# A helical minibinder at the surface of PrgN

The starting design was an 82-residue minibinder that laid two helices against PrgN, a protein from Enterococcus. All structures were computed rather than measured, as was every verdict on whether a substitution strengthened, weakened or maintained binding.

Target sequence: MRIKTFVYPHPINVFVIKRLGMSVEEFCELHNYKQGTVSSWVTRNRTVRTIPCDFLYCLSLSAGLSMDRVYQDLLILEEDYLKSIDPKKKKDRI

Starting design: STPLERHKEELAKRLLRIMIRKQRREKREIRELLAGKSPATIAAAIEEAKQENIAQLDRLARRYVSPARADELVAMFRAAVQ

On binder helix 1, Leu11, Arg14 and Ile18 gathered around target Leu30, while Arg21 and Lys22 formed salt bridges with target Glu29 and Glu26, respectively. On helix 2, Gln56 and Leu60 met the target loop at Gly21 and Met22, and binder Arg63 and Tyr64 lay against target Leu61 to Ala63. Each step was compared with the parent sequence, meaning the best design up to that point.

## Helix 1 against target Glu26, Glu29 and Leu30

In step 1, His7Ile + Ile18Arg ranked lower than the starting design and was discarded. Binder His7 had only grazed target Tyr57 and Leu61, whereas Ile18 had rested against target Glu29 and Leu30. A charged side chain may have suited that leucine poorly, but the variant could not be placed reliably, and neither substitution could be blamed alone.

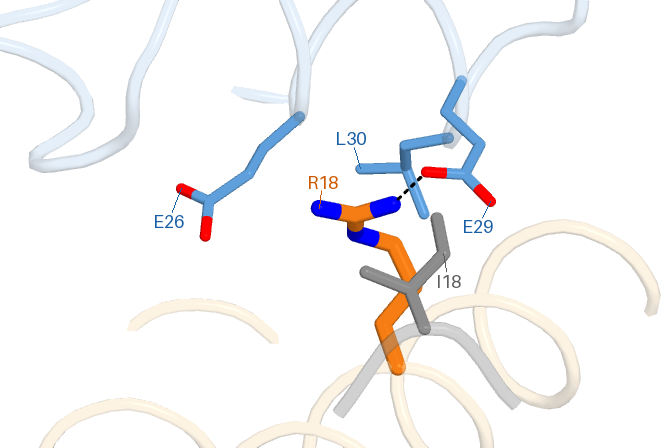
Binder Ile18Arg beside target Glu26, Glu29 and Leu30, with the old side chain in gray, the new one in orange and target residues in blue. The close-ups each come from a single predicted structure, whose polar contacts are dashed; the text counts only contacts that most of the models share.

Step 2, Arg14Met + Arg21Ala, gave a poorer predicted binder. Binder Arg14 had lain against target Leu30 and hydrogen-bonded to its backbone, and Arg21 had paired with target Glu29. Neither new side chain could supply such polar interactions, a plausible cause of the decline, although the variant's binding mode was uncertain.

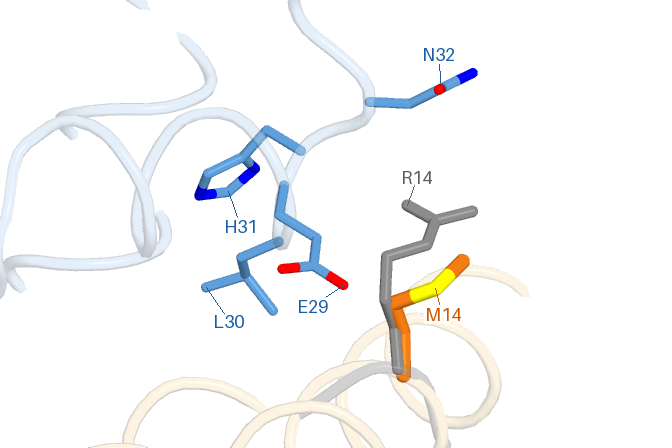
Binder Arg14Met near target Glu29, Leu30, His31 and Asn32, with the variant superimposed on the earlier design's pose.

Lys22Arg, in step 3, was expected to enhance affinity greatly, and the variant became the parent sequence. The arginine kept the salt bridge to target Glu26 and added a hydrogen bond to the backbone of target Gly21. Its broad guanidinium group probably served both partners more easily than lysine's amine could. Elsewhere, binder Glu26 and Glu52 engaged target Arg2, and binder Gln56 gained a hydrogen bond to the backbone of target Leu20.

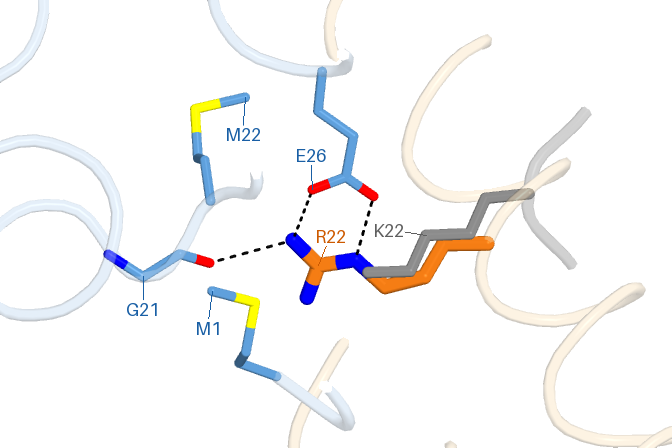
Binder Lys22Arg with target Met1, Gly21, Met22 and Glu26.

Step 4 introduced Ile18His, which ranked far worse. The binder's isoleucine had fitted against target Glu26, Glu29 and Leu30, and with histidine no dependable arrangement of the complex emerged. A flat, polar ring was presumably a poor replacement for a branched hydrocarbon beside the leucine and the nonpolar stems of the glutamates.

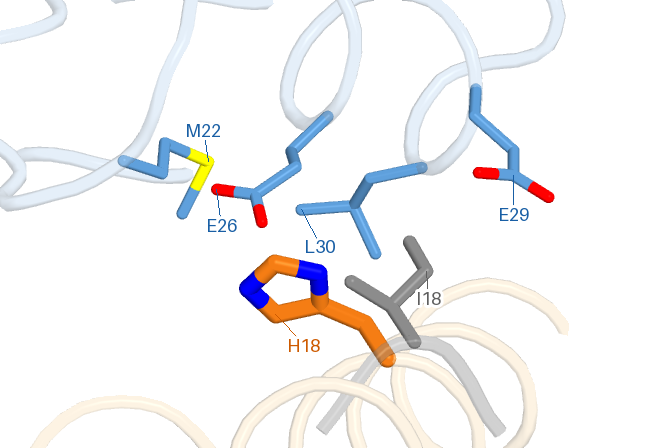
Binder Ile18His with target Met22, Glu26, Glu29 and Leu30.

## The target's loops and their surroundings

In step 5, Arg63Asn ranked higher and was carried forward. Binder Arg63 had hydrogen-bonded to the backbone of target Ser62. Asparagine bonded to the backbones of both Ser62 and Ala63 and nestled against target Ala63 and Gly64, suggesting that a short amide matched this helix end better. Binder Leu60 also regained contact with target Met22, although binder Tyr64 lost its hold on target Ser62, and binder Glu26 its packing against target Arg2.

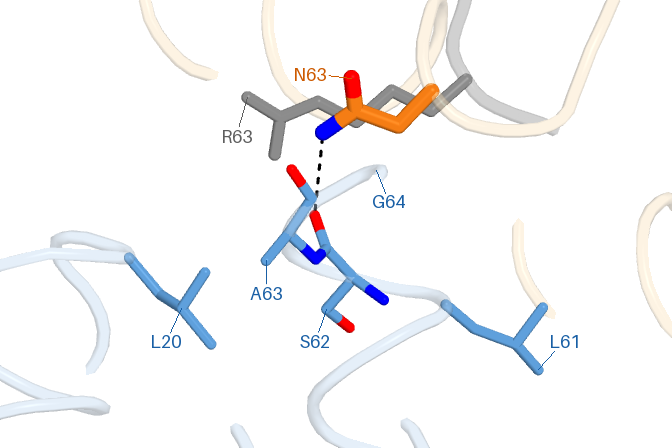
Binder Arg63Asn with target Leu20 and Leu61 to Gly64.

Arg25Tyr, in step 6, left predicted affinity about the same and was not retained. Binder Arg25 had merely brushed target Glu26, and tyrosine found no lasting partner, so little seemed to be at stake here in this parent sequence. The salt bridge from binder Glu52 to target Arg2 disappeared without evident cost.

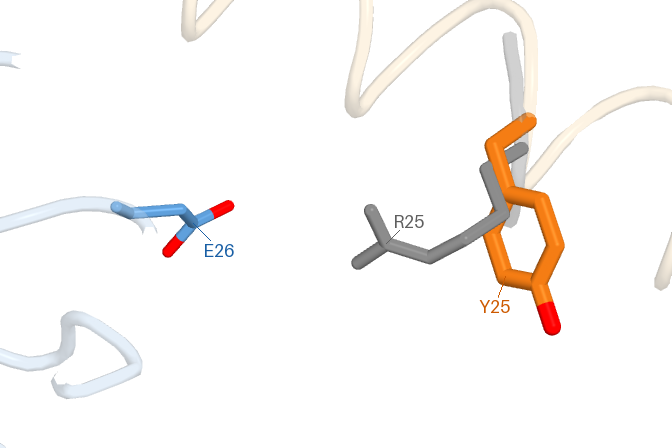
Binder Arg25Tyr with target Glu26.

Step 7 combined Leu33Glu + Gln56Ile and produced a better predicted binder, the new parent sequence. Binder Leu33 had made no stable target contact, but glutamate formed a salt bridge with target Arg2, which binder Glu52 released. Isoleucine at position 56 gave up glutamine's hydrogen bonds to the backbones of target Leu20 and Gly21. Meanwhile, binder Ile30 settled against target Arg2, and binder Arg59 and Leu60 engaged target Leu20. The new charge pair offered a reasonable explanation, but the two substitutions were not tested separately.

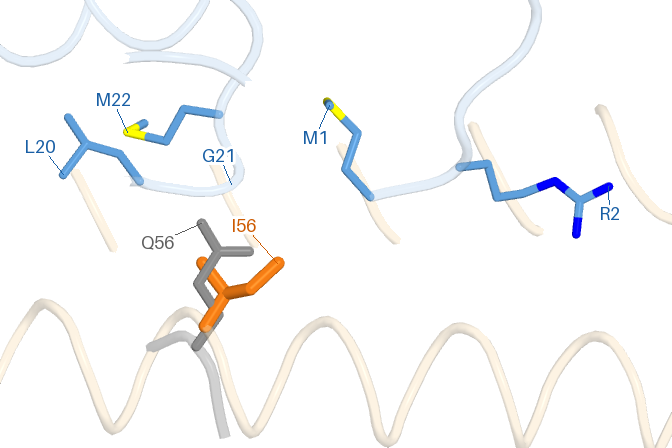
Binder Gln56Ile with target Met1, Arg2 and Leu20 to Met22.

In step 8, Leu4Phe + Arg22Glu was expected to reduce affinity sharply. Binder Arg22 had contacted target Met1, Gly21 and Glu26, whereas glutamate held none of them and was probably repelled by target Glu26. The binder adopted a different pose, in which position 4, formerly at the fringe near target Tyr57, lay against target Glu29 and Leu30. The phenylalanine's contacts therefore belonged to a rearranged interface and were no addition to the old one.

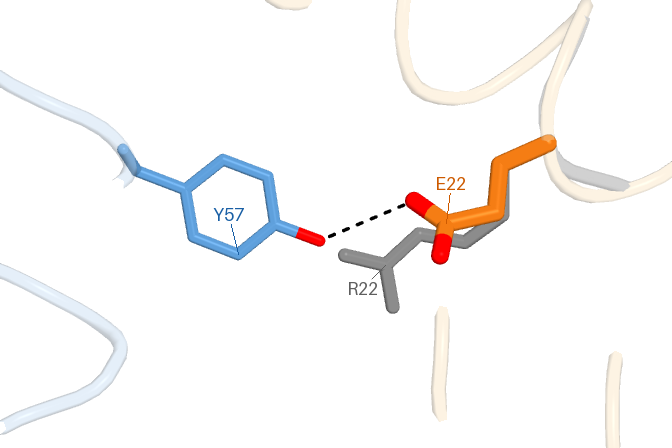
Binder Arg22Glu and target Tyr57, with the old binder superimposed on the new pose.

Step 9, Ile56Ser + Tyr64Leu, ranked better, and both substitutions entered the parent sequence. Serine lost the isoleucine's faint contacts with target Met1, Leu20 and Gly21. Leucine kept the tyrosine's nonpolar contact with target Leu61 but not its contact with Ser62. Binder Arg59 also lost a hydrogen bond to the backbone of target Arg19, and binder Leu60 withdrew from target Leu20. These losses did not explain the improvement.

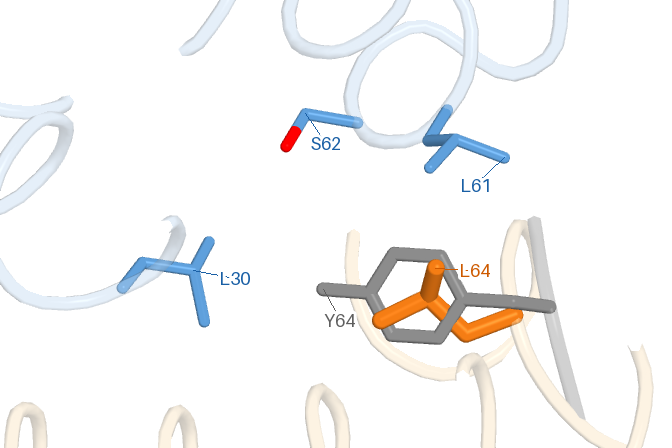
Binder Tyr64Leu with target Leu30, Leu61 and Ser62.

## The target's acidic patch

In step 10, Ile18Phe + Arg25Tyr ranked far lower. Phenylalanine still touched target Glu29 and Leu30 but lacked the isoleucine's contact with target Glu26. Binder Arg25 by now formed a salt bridge with that same glutamate, which tyrosine could not replace, and binder Ile30 lost contact with target Arg2. The bulky ring at position 18 may have fitted poorly. However, because Arg25 had acquired a partner, its neutral replacement in step 6 did not establish that Arg25Tyr was harmless here.

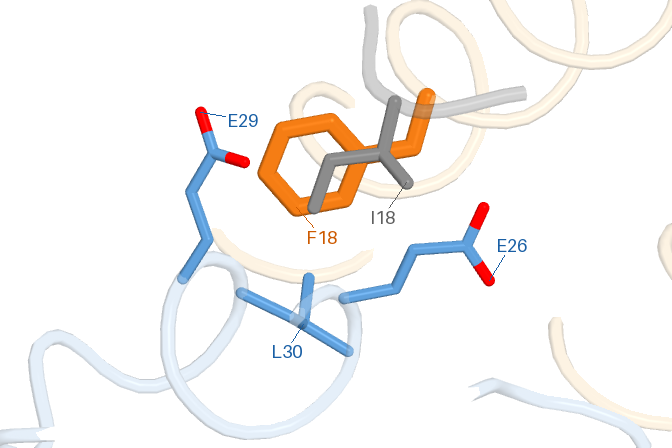
Binder Ile18Phe with target Glu26, Glu29 and Leu30.

Arg22Ala + Glu26Met, in step 11, made a poorer predicted binder. Alanine could form neither the arginine's salt bridge to target Glu26 nor its hydrogen bond to target Gly21. Methionine lay against target Met1 and Arg2 but lacked the glutamate's hydrogen bond to the Arg2 backbone, and binder Glu29 lost its salt bridge to target Lys4. New packing, including binder Leu15 against target Leu30, apparently failed to compensate.

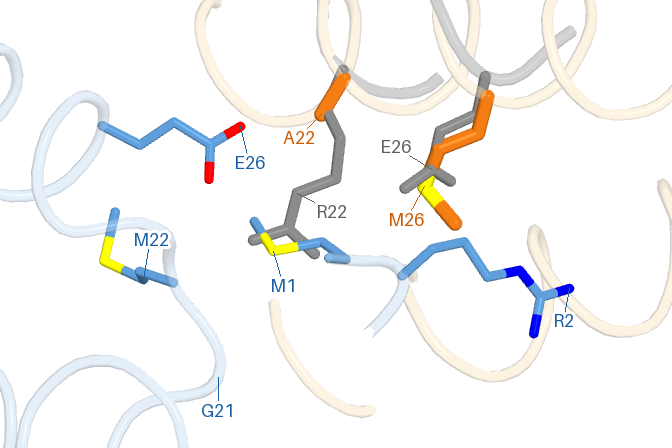
Binder Arg22Ala + Glu26Met with target Met1, Arg2, Gly21, Met22 and Glu26.

Step 12, Arg21Pro, was expected to reduce affinity. The salt bridge to target Glu29 vanished, and nothing took its place. Because proline also lacks the backbone amide hydrogen that a helix uses, the penalty could have reflected helix strain as well as lost charge.

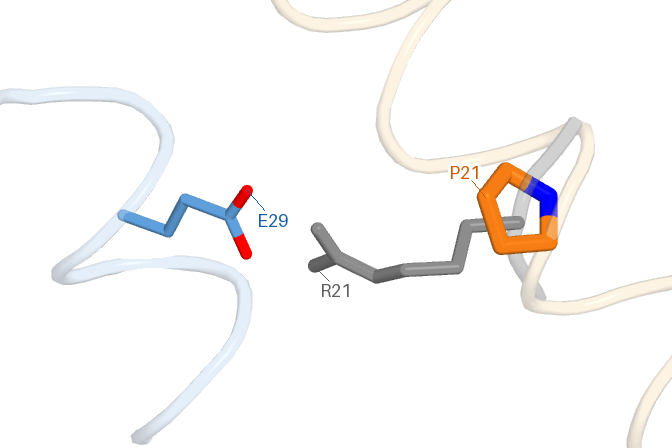
Binder Arg21Pro with target Glu29.

## Positions along both binder helices

With Ala55Glu, in step 13, the ranking was essentially unchanged, and the parent sequence stayed as it was. Neither side chain at this helix 2 position engaged the target consistently, so the added charge probably had little to act on.

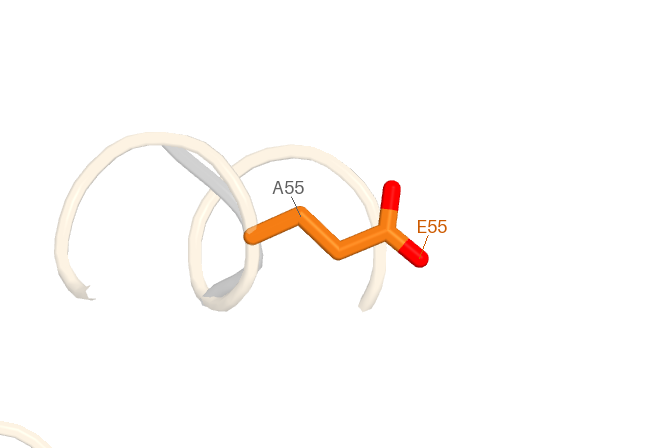
Binder Ala55Glu, with no target residue near enough to be drawn.

In step 14, Arg22Asn + Asn63Ile ranked far worse. Binder Asn22 hydrogen-bonded to target Glu26 but, being short and neutral, supplied neither the salt bridge nor the reach to target Met1 and Gly21. Binder Ile63 sat against target Ser62 and Ala63 without asparagine's hydrogen bonds to their backbones. Contacts with target Arg2 and Lys4 were also lost. Both helices had surrendered polar interactions, so either substitution might have driven the decline.

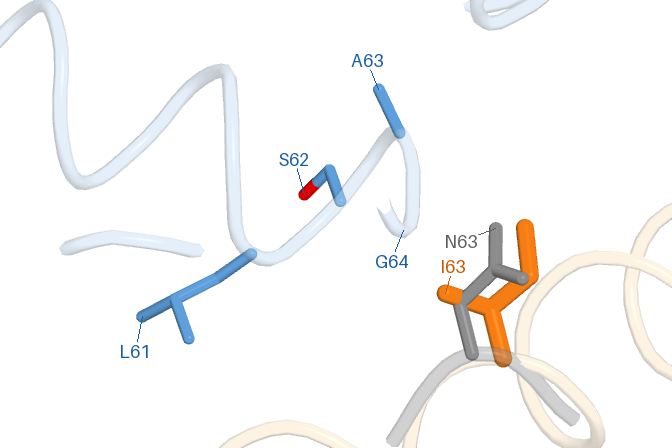
Binder Asn63Ile with target Leu61 to Gly64.

Step 15, Arg22Pro, yielded a much poorer predicted binder. Proline retained none of the arginine's contacts with target Met1, Gly21 and Glu26. Binder Arg25 also lost its salt bridge to that glutamate, although binder Leu15 gained contact with target Leu30. The result was consistent with an anchoring role for Arg22, with helix distortion a possible further cost.

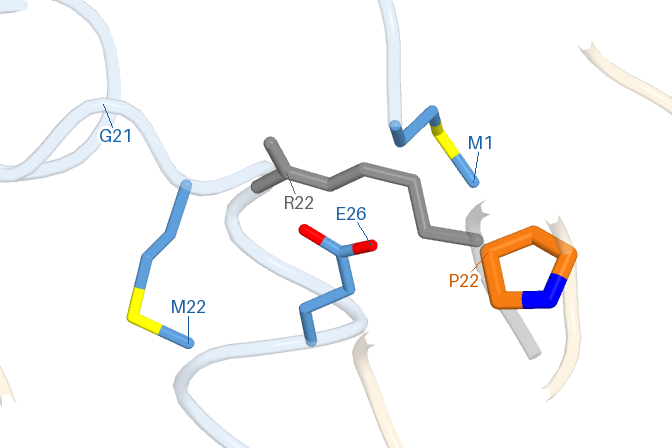
Binder Arg22Pro with target Met1, Gly21, Met22 and Glu26.

Asp58Ser, in step 16, ranked about level with the parent sequence and was not kept. Binder position 58 made no persistent target contact before or after, which probably explained its indifference to losing a charge.

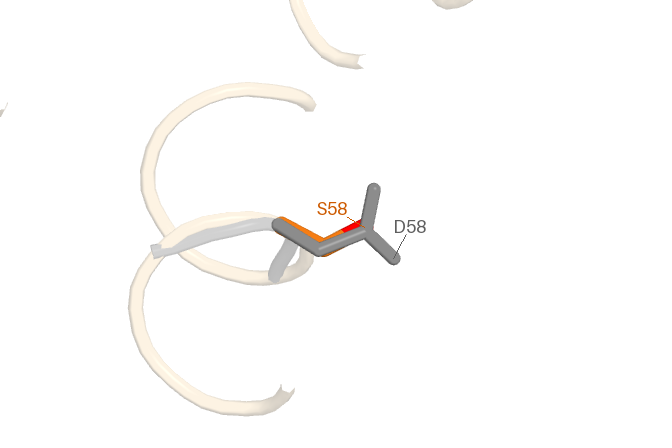
Binder Asp58Ser, with no target residue close enough to be shown.

In step 17, Leu11His ranked lower. The binder's leucine had packed against target Leu30, His31 and Leu61. Histidine still touched both leucines and hydrogen-bonded to His31, while binder Asn63 lost its packing against target Ala63. The new bond may not have repaid the cost of taking a polar ring out of water and placing it among nonpolar side chains.

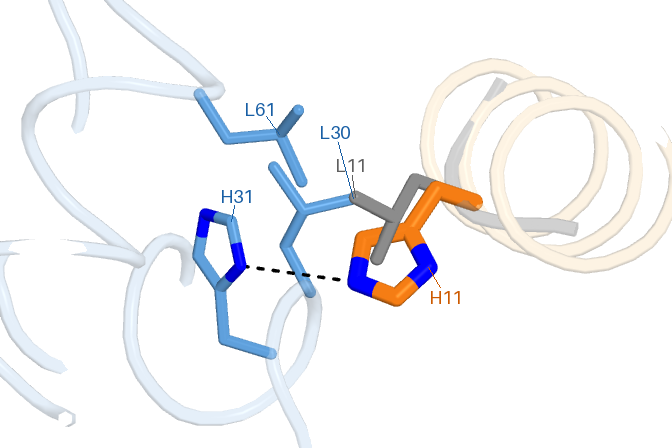
Binder Leu11His with target Leu30, His31 and Leu61.

## The whole interface

The best design overall was the step 9 variant, which differed from the start by Lys22Arg + Leu33Glu + Gln56Ser + Arg63Asn + Tyr64Leu. It ranked far higher than the starting design, and its interface was predicted with confidence.

Final design: STPLERHKEELAKRLLRIMIRRQRREKREIREELAGKSPATIAAAIEEAKQENIASLDRLARNLVSPARADELVAMFRAAVQ

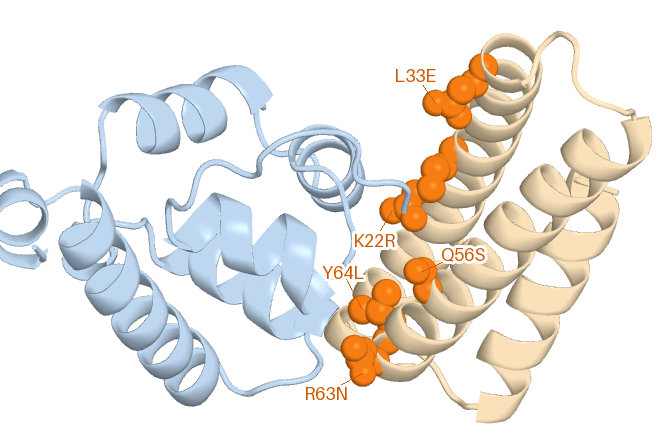
The final complex, with the target in pale blue, the binder in pale orange and side chains that differ from the start as orange spheres.

Around target Leu30, the predictions favored aliphatic side chains at binder positions 11 and 18, with Arg14 bonding to the target backbone. Opposite target Glu26 and Glu29 they favored positive charge, supplied by binder Arg21, Arg25 and above all Arg22, which also reached the backbone of target Gly21. Binder Glu29 and Glu33 complemented the target's basic N-terminal segment at Arg2 and Lys4, although their individual contributions were not isolated. On helix 2, the preferred arrangement was a short amide at position 63 to bond with the target backbone, flanked by Leu60 and Leu64 against target Met22 and Leu61.

The predictions disfavored histidine at binder positions 11 and 18 and proline at 21 and 22. Paired substitutions also argued, less directly, against bulky or charged residues at 18 and short or acidic ones at 22. Positions 55 and 58, outside the contact surface, tolerated the substitutions tried but offered no predicted gain.